Target, a DUF4873 domain-containing protein: MSSIPPPQQSSASPDVVDADEDRDEHADQEDAAGYSGLATLLVEGQERPVEVVLRGTFQPIDGLFHWYGRIAGDPELVTLCGGKRVSARIRTPQGEAQGELSDPDLWHRYRITGTSTPPFRVAGPYDPPSVT

Starting nanobody binder, numbered sequentially: EVQLLESGGGLVQPGGSLRLSCAASGFTFSSNDMYWVRQAPGKGPEWVSTIKSSGGSTYYADSVKGRFTISRDNSKNTLYLQMNSLRAEDTAVYYCAKVTMTKSLGIEEYRGQGTLVTVSS

Structure prediction before any mutation:
């Protein structure tokens, strides 16, 4: 485990850090797809409510859509999965997909990744412009 | 501005008890999971306990299960850690923390200056 970040003073927030280990360089792209909110995770024979932040983009090198993100801290999930890489399905209000959990952090946030169809809506190149 | 202020630490003999408090402000406390972490001298951080925003689900590191109890009072924006049956290895600075995920999939971590717990004969 990395060391605890420097302590904050009670009246200041100088250590608001957008990303350390998990920074996603694609977060700055205007057309990046994603989903943030509640989801249902199907893993190890159980359905679990979880909160997620998901992102995704086409990767030109392999021609596939790649989606990825983190599950908000869930110590019970990490215990259930033994901290290991496991397969899971994730269902959001926008869709459902197969993915893989890995690399839980100090805050018990599992990483989730997948390819092809994501668990959220992605506007295709032939979709009409947004109505708004 | 997010502020977290820990208190209640001190010197106690093995087998003793302490109750830590964490006063929170600058965010919607009831909507946030809260954490206790500790750091012993010369060691990395150790997760101690989590309480979910609902106040119903609590989780503990194996090293403290059965001895420590995390709780919260959302009406007072206060997080607690009741520590019983204290041992020398519990000696550390204890921090309450708030952690959120960012759009870039990193974290924003807020914690106070900590409160020192020393368990010594």
């Amino acid at each position: 485990m990395s060391s605890i970040p420097p302590p904050q003073q009670s009246s200041a927030s100088p250590d608001v850090v957008d990303a350390d280990e998990d920074r996603d360089e694609h977060a700055d792209q205007e057309d990046a797809a994603g989903y943030s909110g509640l989801a249902t995770l199907l893993v190890e024979g159980q359905e679990r409510p979880v909160e997620v932040v998901l992102r995704g983009t086409f990767q030109p090198i392999d021609g596939l859509f790649h989606w990825y993100g983190r599950i908000a801290g869930d110590p019970e999930l990490v215990t259930l999965c033994g901290g290991k890489r496991v397969s899971a399905r994730i269902r959001t209000p926008q869709g459902e997909a197969q993915g893989e959990l890995s690399d839980p952090d100090l805050w018990h946030r599992y990483r989730i990744t997948g390819t092809s169809t994501p668990p959220f809506r992605v506007a295709g190149p032939y979709d009409p412009p947004s109505v708004t | 501005e997010v502020q977290l202020l820990e208190s209640g630490g001190g010197l106690v003999q093995p087998g003793g008890s302490l109750r830590l408090s964490c006063a929170a402000s600058g965010f919607t406390f009831s909507s946030n999971d809260m954490y206790w972490v500790r750091q012993a001298p010369g060691k990395g951080p150790e997760w101690v306990s989590t309480i979910k925003s609902s106040g119903g689900s609590t989780y503990y590191a194996d090293s403290v299960k059965g001895r420590f109890t995390i709780s919260r009072d959302n009406s007072k924006n206060t997080l607690y850690l009741q520590m019983n049956s204290l041992r020398a290895e519990d000696t550390a600075v204890y921090y309450c923390a708030k952690v959120t995920m960012t759009k870039s999939l990193g974290i924003e971590e807020y914690r106070g200056q900590g409160t020192l717990v020393t368990v010594s004969s």

All structures and outcomes here are computed predictions, untested by experiment.

## Mutant 1: M101R

Problem: The binder's M101, in CDR3, nestles among target V52, V53, R70, I71, A72 and R109. What happens to binding in the M101R mutant?

Solution: It is predicted to drop sharply, and no reliable pose emerges. A positive charge probably suits neither this partly nonpolar patch nor its arginines.

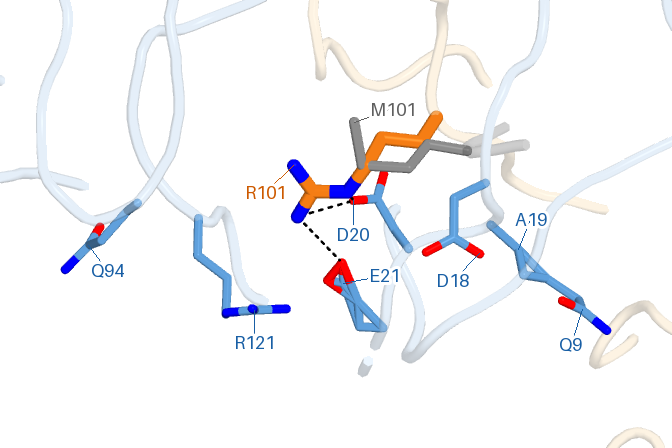
M101R, with the old side chain gray, the new one orange, and target residues including D18, D20 and E21 blue. Here and below, any dashes link polar atoms that lie close in one sampled model; the text goes by what most predictions agree on, which may be fewer bonds.

## Mutant 2: Y35D

Problem: Y35, in the binder's CDR1, rests against target W107. Does Y35D make a better or a worse binder?

Solution: A far worse one, by prediction, with no dependable placement. Aspartate likely removes an aromatic partner for the tryptophan and leaves a charge beside it.

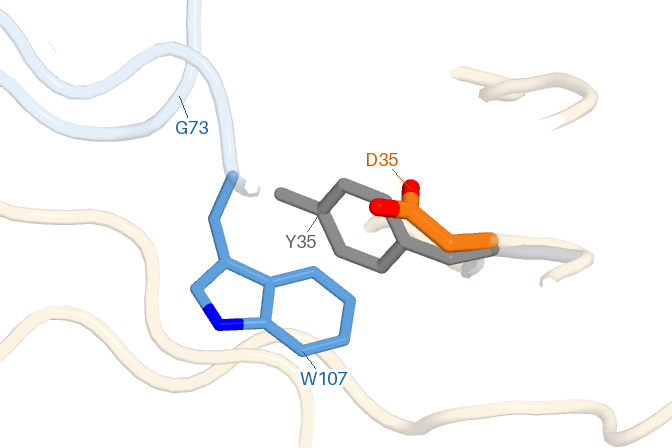
Y35D overlaid on the earlier pose, with target G73 and W107.

## Mutant 3: G106L/I107M

Problem: In CDR3, G106 grazes target D18 and R109, while I107 lies against target W107 and R109. Is G106L/I107M a help, a hindrance or neither?

Solution: A major predicted hindrance, leaving the pose uncertain. The loop may need glycine's flexibility, but neither change is tested alone.

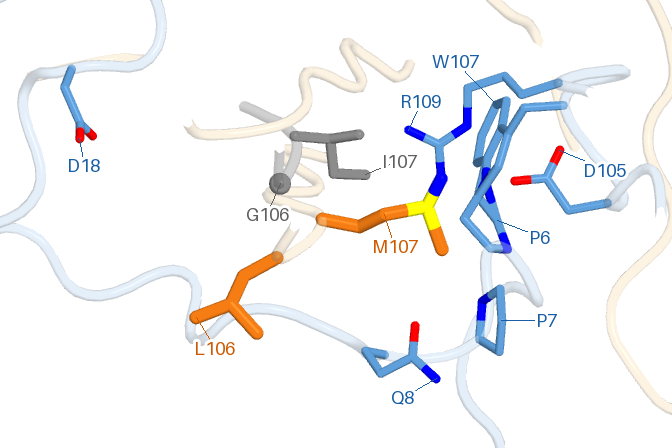
G106L/I107M, with target residues including D18, W107 and R109.

## Mutant 4: E108F

Problem: E108, in CDR3, only brushes target V16. Is E108F worse at binding than the best design so far, still the starting sequence?

Solution: Yes, it is predicted to be much worse. No convincing complex forms, and the faint original contact does not explain why.

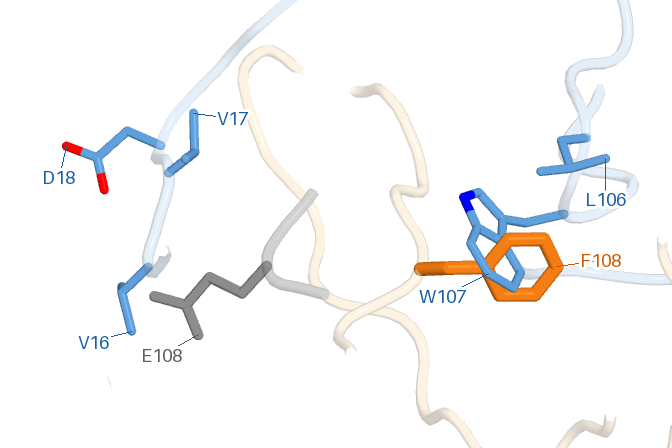
E108F overlaid on the earlier pose, with target residues including V16, L106 and W107.

## Mutant 5: S104D

Problem: S104, in CDR3, shares a backbone-to-backbone hydrogen bond with target D24. How does S104D fare against the best design so far?

Solution: It fares better in the prediction and is carried forward. The binder shifts, D104 forms a salt bridge with target R23, and framework W47 gains contact with target L106. Either could contribute.

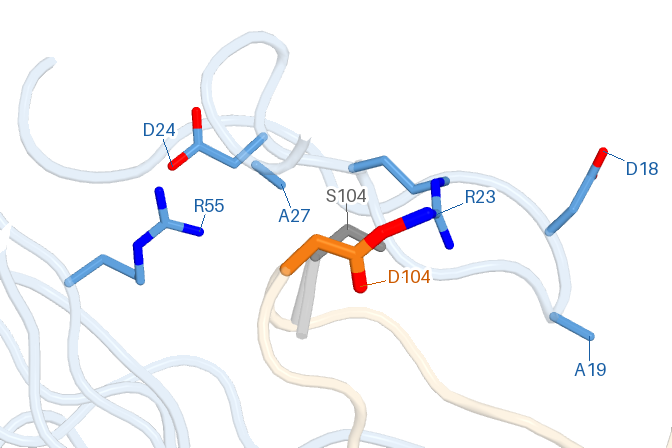
S104D, with target residues including R23, D24 and R55.

## Mutant 6: I107L

Problem: The binder's I107 sits against target W107 and R109. How does I107L alter binding?

Solution: It boosts predicted binding and is kept alongside S104D. L107 has the same partners, while the pose moves and binder G106 loses a backbone hydrogen bond to target R109. These contacts do not account for the gain.

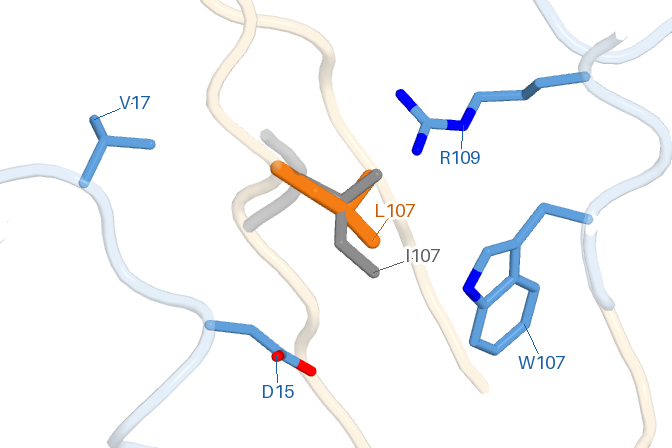
I107L, with the old binder overlaid on the new pose, and target D15, V17, W107 and R109.

## Mutant 7: Y59L/G106Q

Problem: Y59, in CDR2, leans on target P75 and E76, while binder G106 has no lasting contact. What happens to binding with Y59L/G106Q?

Solution: It is expected to fall steeply, and the pose is unresolved. Losing the ring against proline or restricting the CDR3 backbone could be responsible.

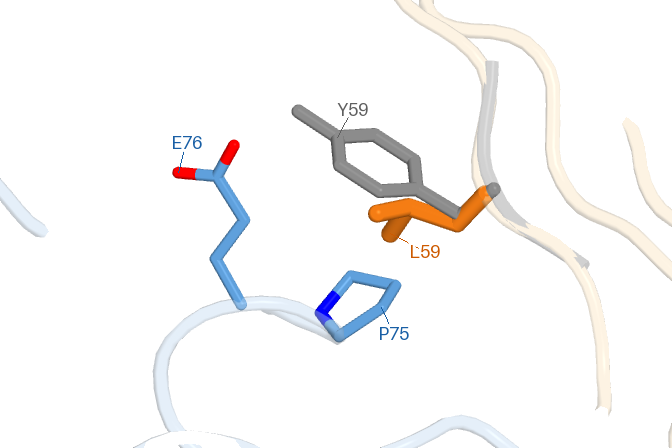
Y59L overlaid on the earlier pose, with target P75 and E76.

## Mutant 8: D104Y

Problem: In the best design so far, D104 now only skims target D20, D22 and R23. Does D104Y give a better or a worse binder?

Solution: A worse one, as modelled. The binder repositions, with Y104 just reaching target R55. Aspartate's charge or small size may help even without a firm contact.

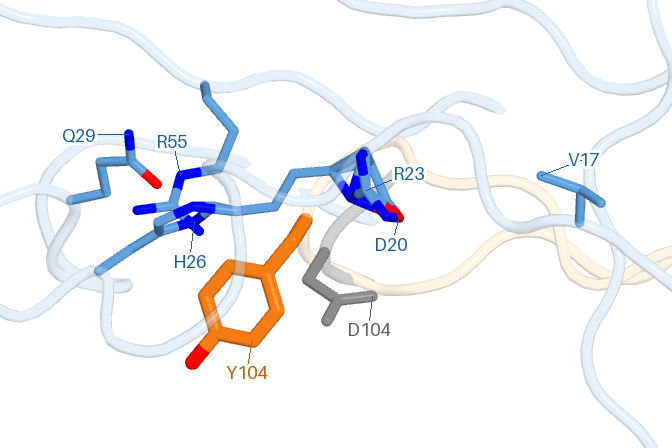
D104Y, with target residues including D20, R23 and R55.

## Mutant 9: E109F

Problem: E109, in the binder's CDR3, lies along target W107. What is your verdict on E109F: help, hindrance or neither?

Solution: A large hindrance to predicted binding, with no trustworthy pose. Phenylalanine could in principle stack on tryptophan, but this position may need a slimmer or polar side chain.

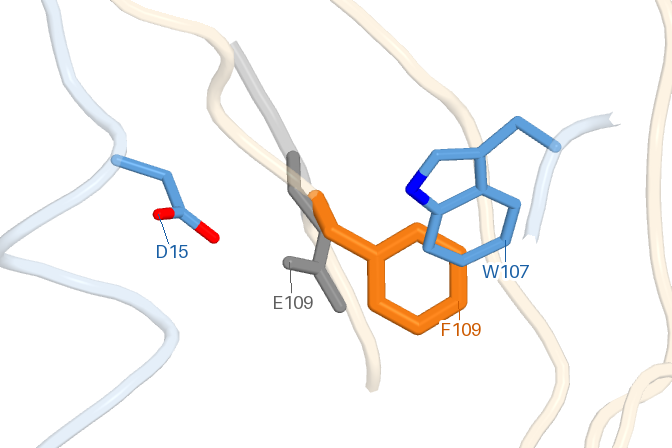
E109F overlaid on the earlier pose, with target D15 and W107.

## Mutant 10: T50F/V99Y

Problem: T50, in CDR2, lightly meets target P75, and V99, in CDR3, presses on target W107. Is T50F/V99Y worse than the best design so far?

Solution: Yes, computed binding is far worse, and the binder's placement is unclear. Either new ring might crowd the interface.

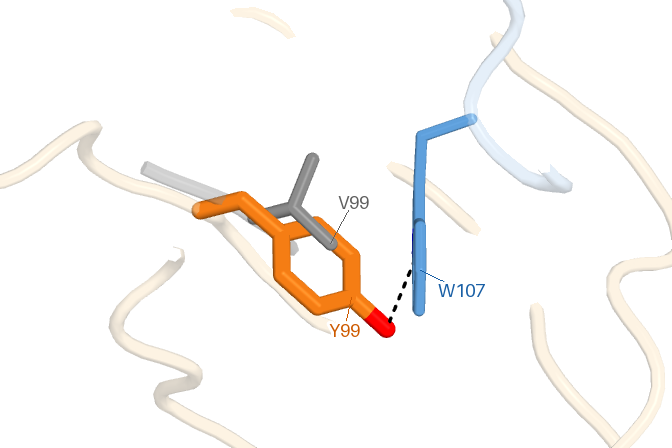
The V99Y change, with target W107.

## Mutant 11: V99Y

Problem: Binder V99 adjoins target W107. How does V99Y alone fare compared with the best design so far?

Solution: It fares much worse in the prediction, again without a credible pose. This change is damaging even without T50F, probably because tyrosine takes space the tryptophan needs.

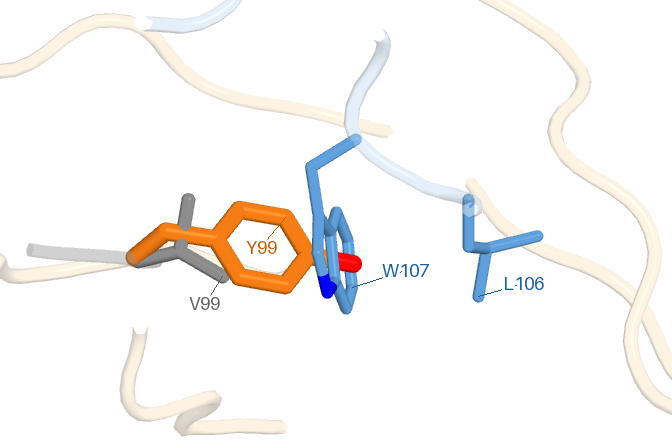
V99Y overlaid on the earlier pose, with target L106 and W107.

## Mutant 12: Y35L/T50M

Problem: Binder Y35 contacts target W107, and binder T50 scarcely reaches target P75. How does Y35L/T50M affect binding?

Solution: It severely erodes predicted binding, and no clear arrangement emerges. As with Y35D, the missing ring is a plausible cause, though T50M may contribute.

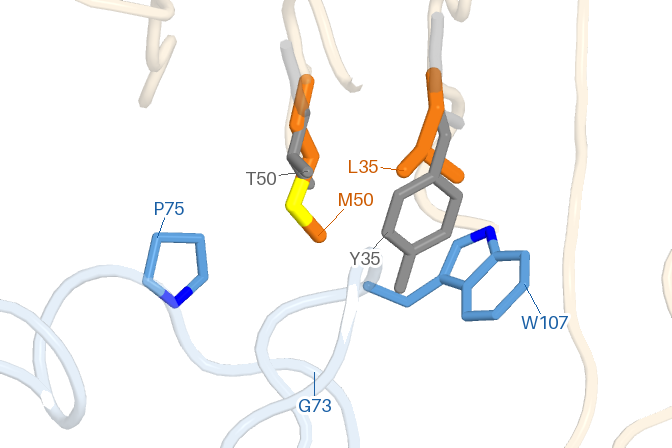
Y35L/T50M, with target G73, P75 and W107.

## Mutant 13: D104R

Problem: Binder D104 has only marginal contact with target D20, D22 and R23. What happens to binding with D104R?

Solution: It is predicted to go down, although R104 forms a salt bridge with target D28 in a shifted pose. The contacts leave this unexplained, but serine, tyrosine and arginine all trail aspartate, suggesting a preference for a small acidic residue.

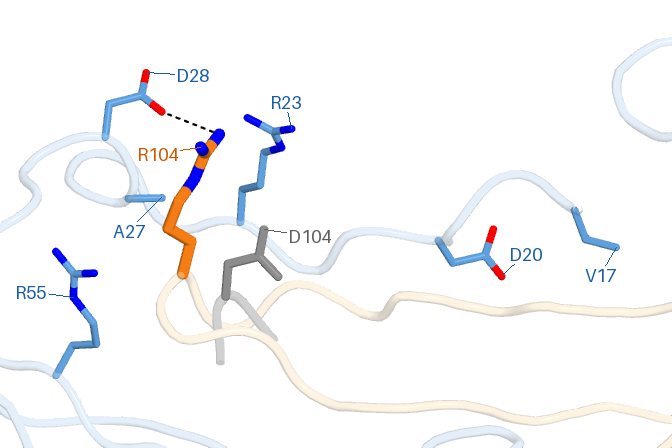
D104R, with target residues including D20, R23 and D28.

## Mutant 14: M101F

Problem: Binder M101 tucks against target V52, V53, R70, I71, A72 and R109. Does M101F make the binder better or worse?

Solution: Far worse, by prediction. The pose changes, and F101 retains target V53, A72 and R109 but loses V52, R70 and I71. A rigid ring probably cannot follow this surface as flexible, uncharged methionine does.

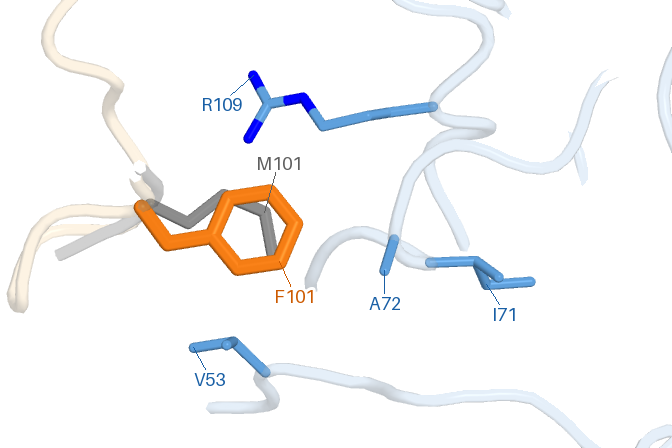
M101F, with the old binder overlaid on the new pose, and target V53, I71, A72 and R109.

## Mutant 15: L107D/E108D

Problem: Binder L107 touches target W107 and R109, while binder E108 has no stable partner. Is L107D/E108D a help, a hindrance or neither?

Solution: A predicted help, and both changes are kept. Neither aspartate holds a steady contact, but the pose adjusts and binder E109 gains a hydrogen bond to target W107 and a salt bridge with target R109. The benefit may therefore be indirect, and it cannot be assigned to either change alone.

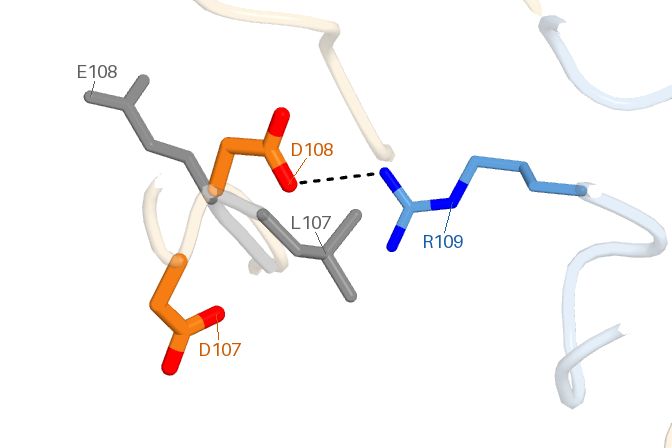
L107D/E108D, with the old binder overlaid on the new pose, and target R109.

## Mutant 16: Y59K

Problem: Binder Y59 covers P75 and E76 in a target helix. Is Y59K worse at binding than the best design so far?

Solution: Yes, much worse as computed, with no well-defined pose. Lysine could in principle pair with target E76, but this result and Y59L/G106Q both fit a need for tyrosine's flat ring.

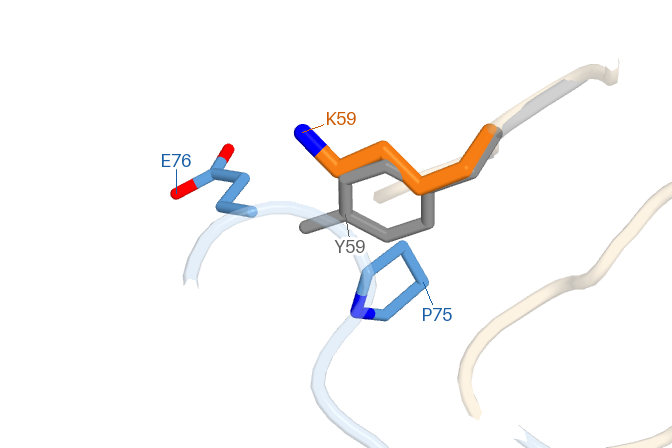
Y59K overlaid on the earlier pose, with target P75 and E76.

## The best design overall

The best design is mutant 15, which differs from the start by S104D/I107D/E108D. Its predicted binding is far better than that of the start, though the modelled interface is only moderately certain.

Its sequence: EVQLLESGGGLVQPGGSLRLSCAASGFTFSSNDMYWVRQAPGKGPEWVSTIKSSGGSTYYADSVKGRFTISRDNSKNTLYLQMNSLRAEDTAVYYCAKVTMTKDLGDDEYRGQGTLVTVSS

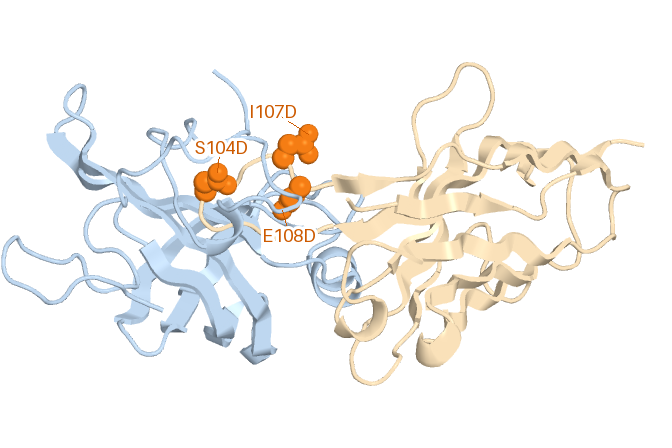
The final complex, with the target pale blue, the binder pale orange and the side chains of S104D/I107D/E108D as orange spheres.

## What this target wants

The predictions favor a binder that surrounds target W107 with aromatic Y35, compact nonpolar V37, A97 and V99, and acidic E109, which also pairs with target R109. They favor flexible methionine at binder position 101 against the target's strands, and tyrosine at 59 against target P75 and E76. Binder P45, W47 and L105 add packing, and K52 hydrogen bonds to the backbone of target G73, although none of these is varied.

At the interface's edge, the predictions favor aspartate at binder position 104 and, as a pair, at 107 and 108. They disfavor aromatic rings at 99, 101, 104, 108 and 109, positive charges at 59, 101 and 104, and aspartate at 35. Replacing binder G106 also looks risky, but it is tested only alongside other changes.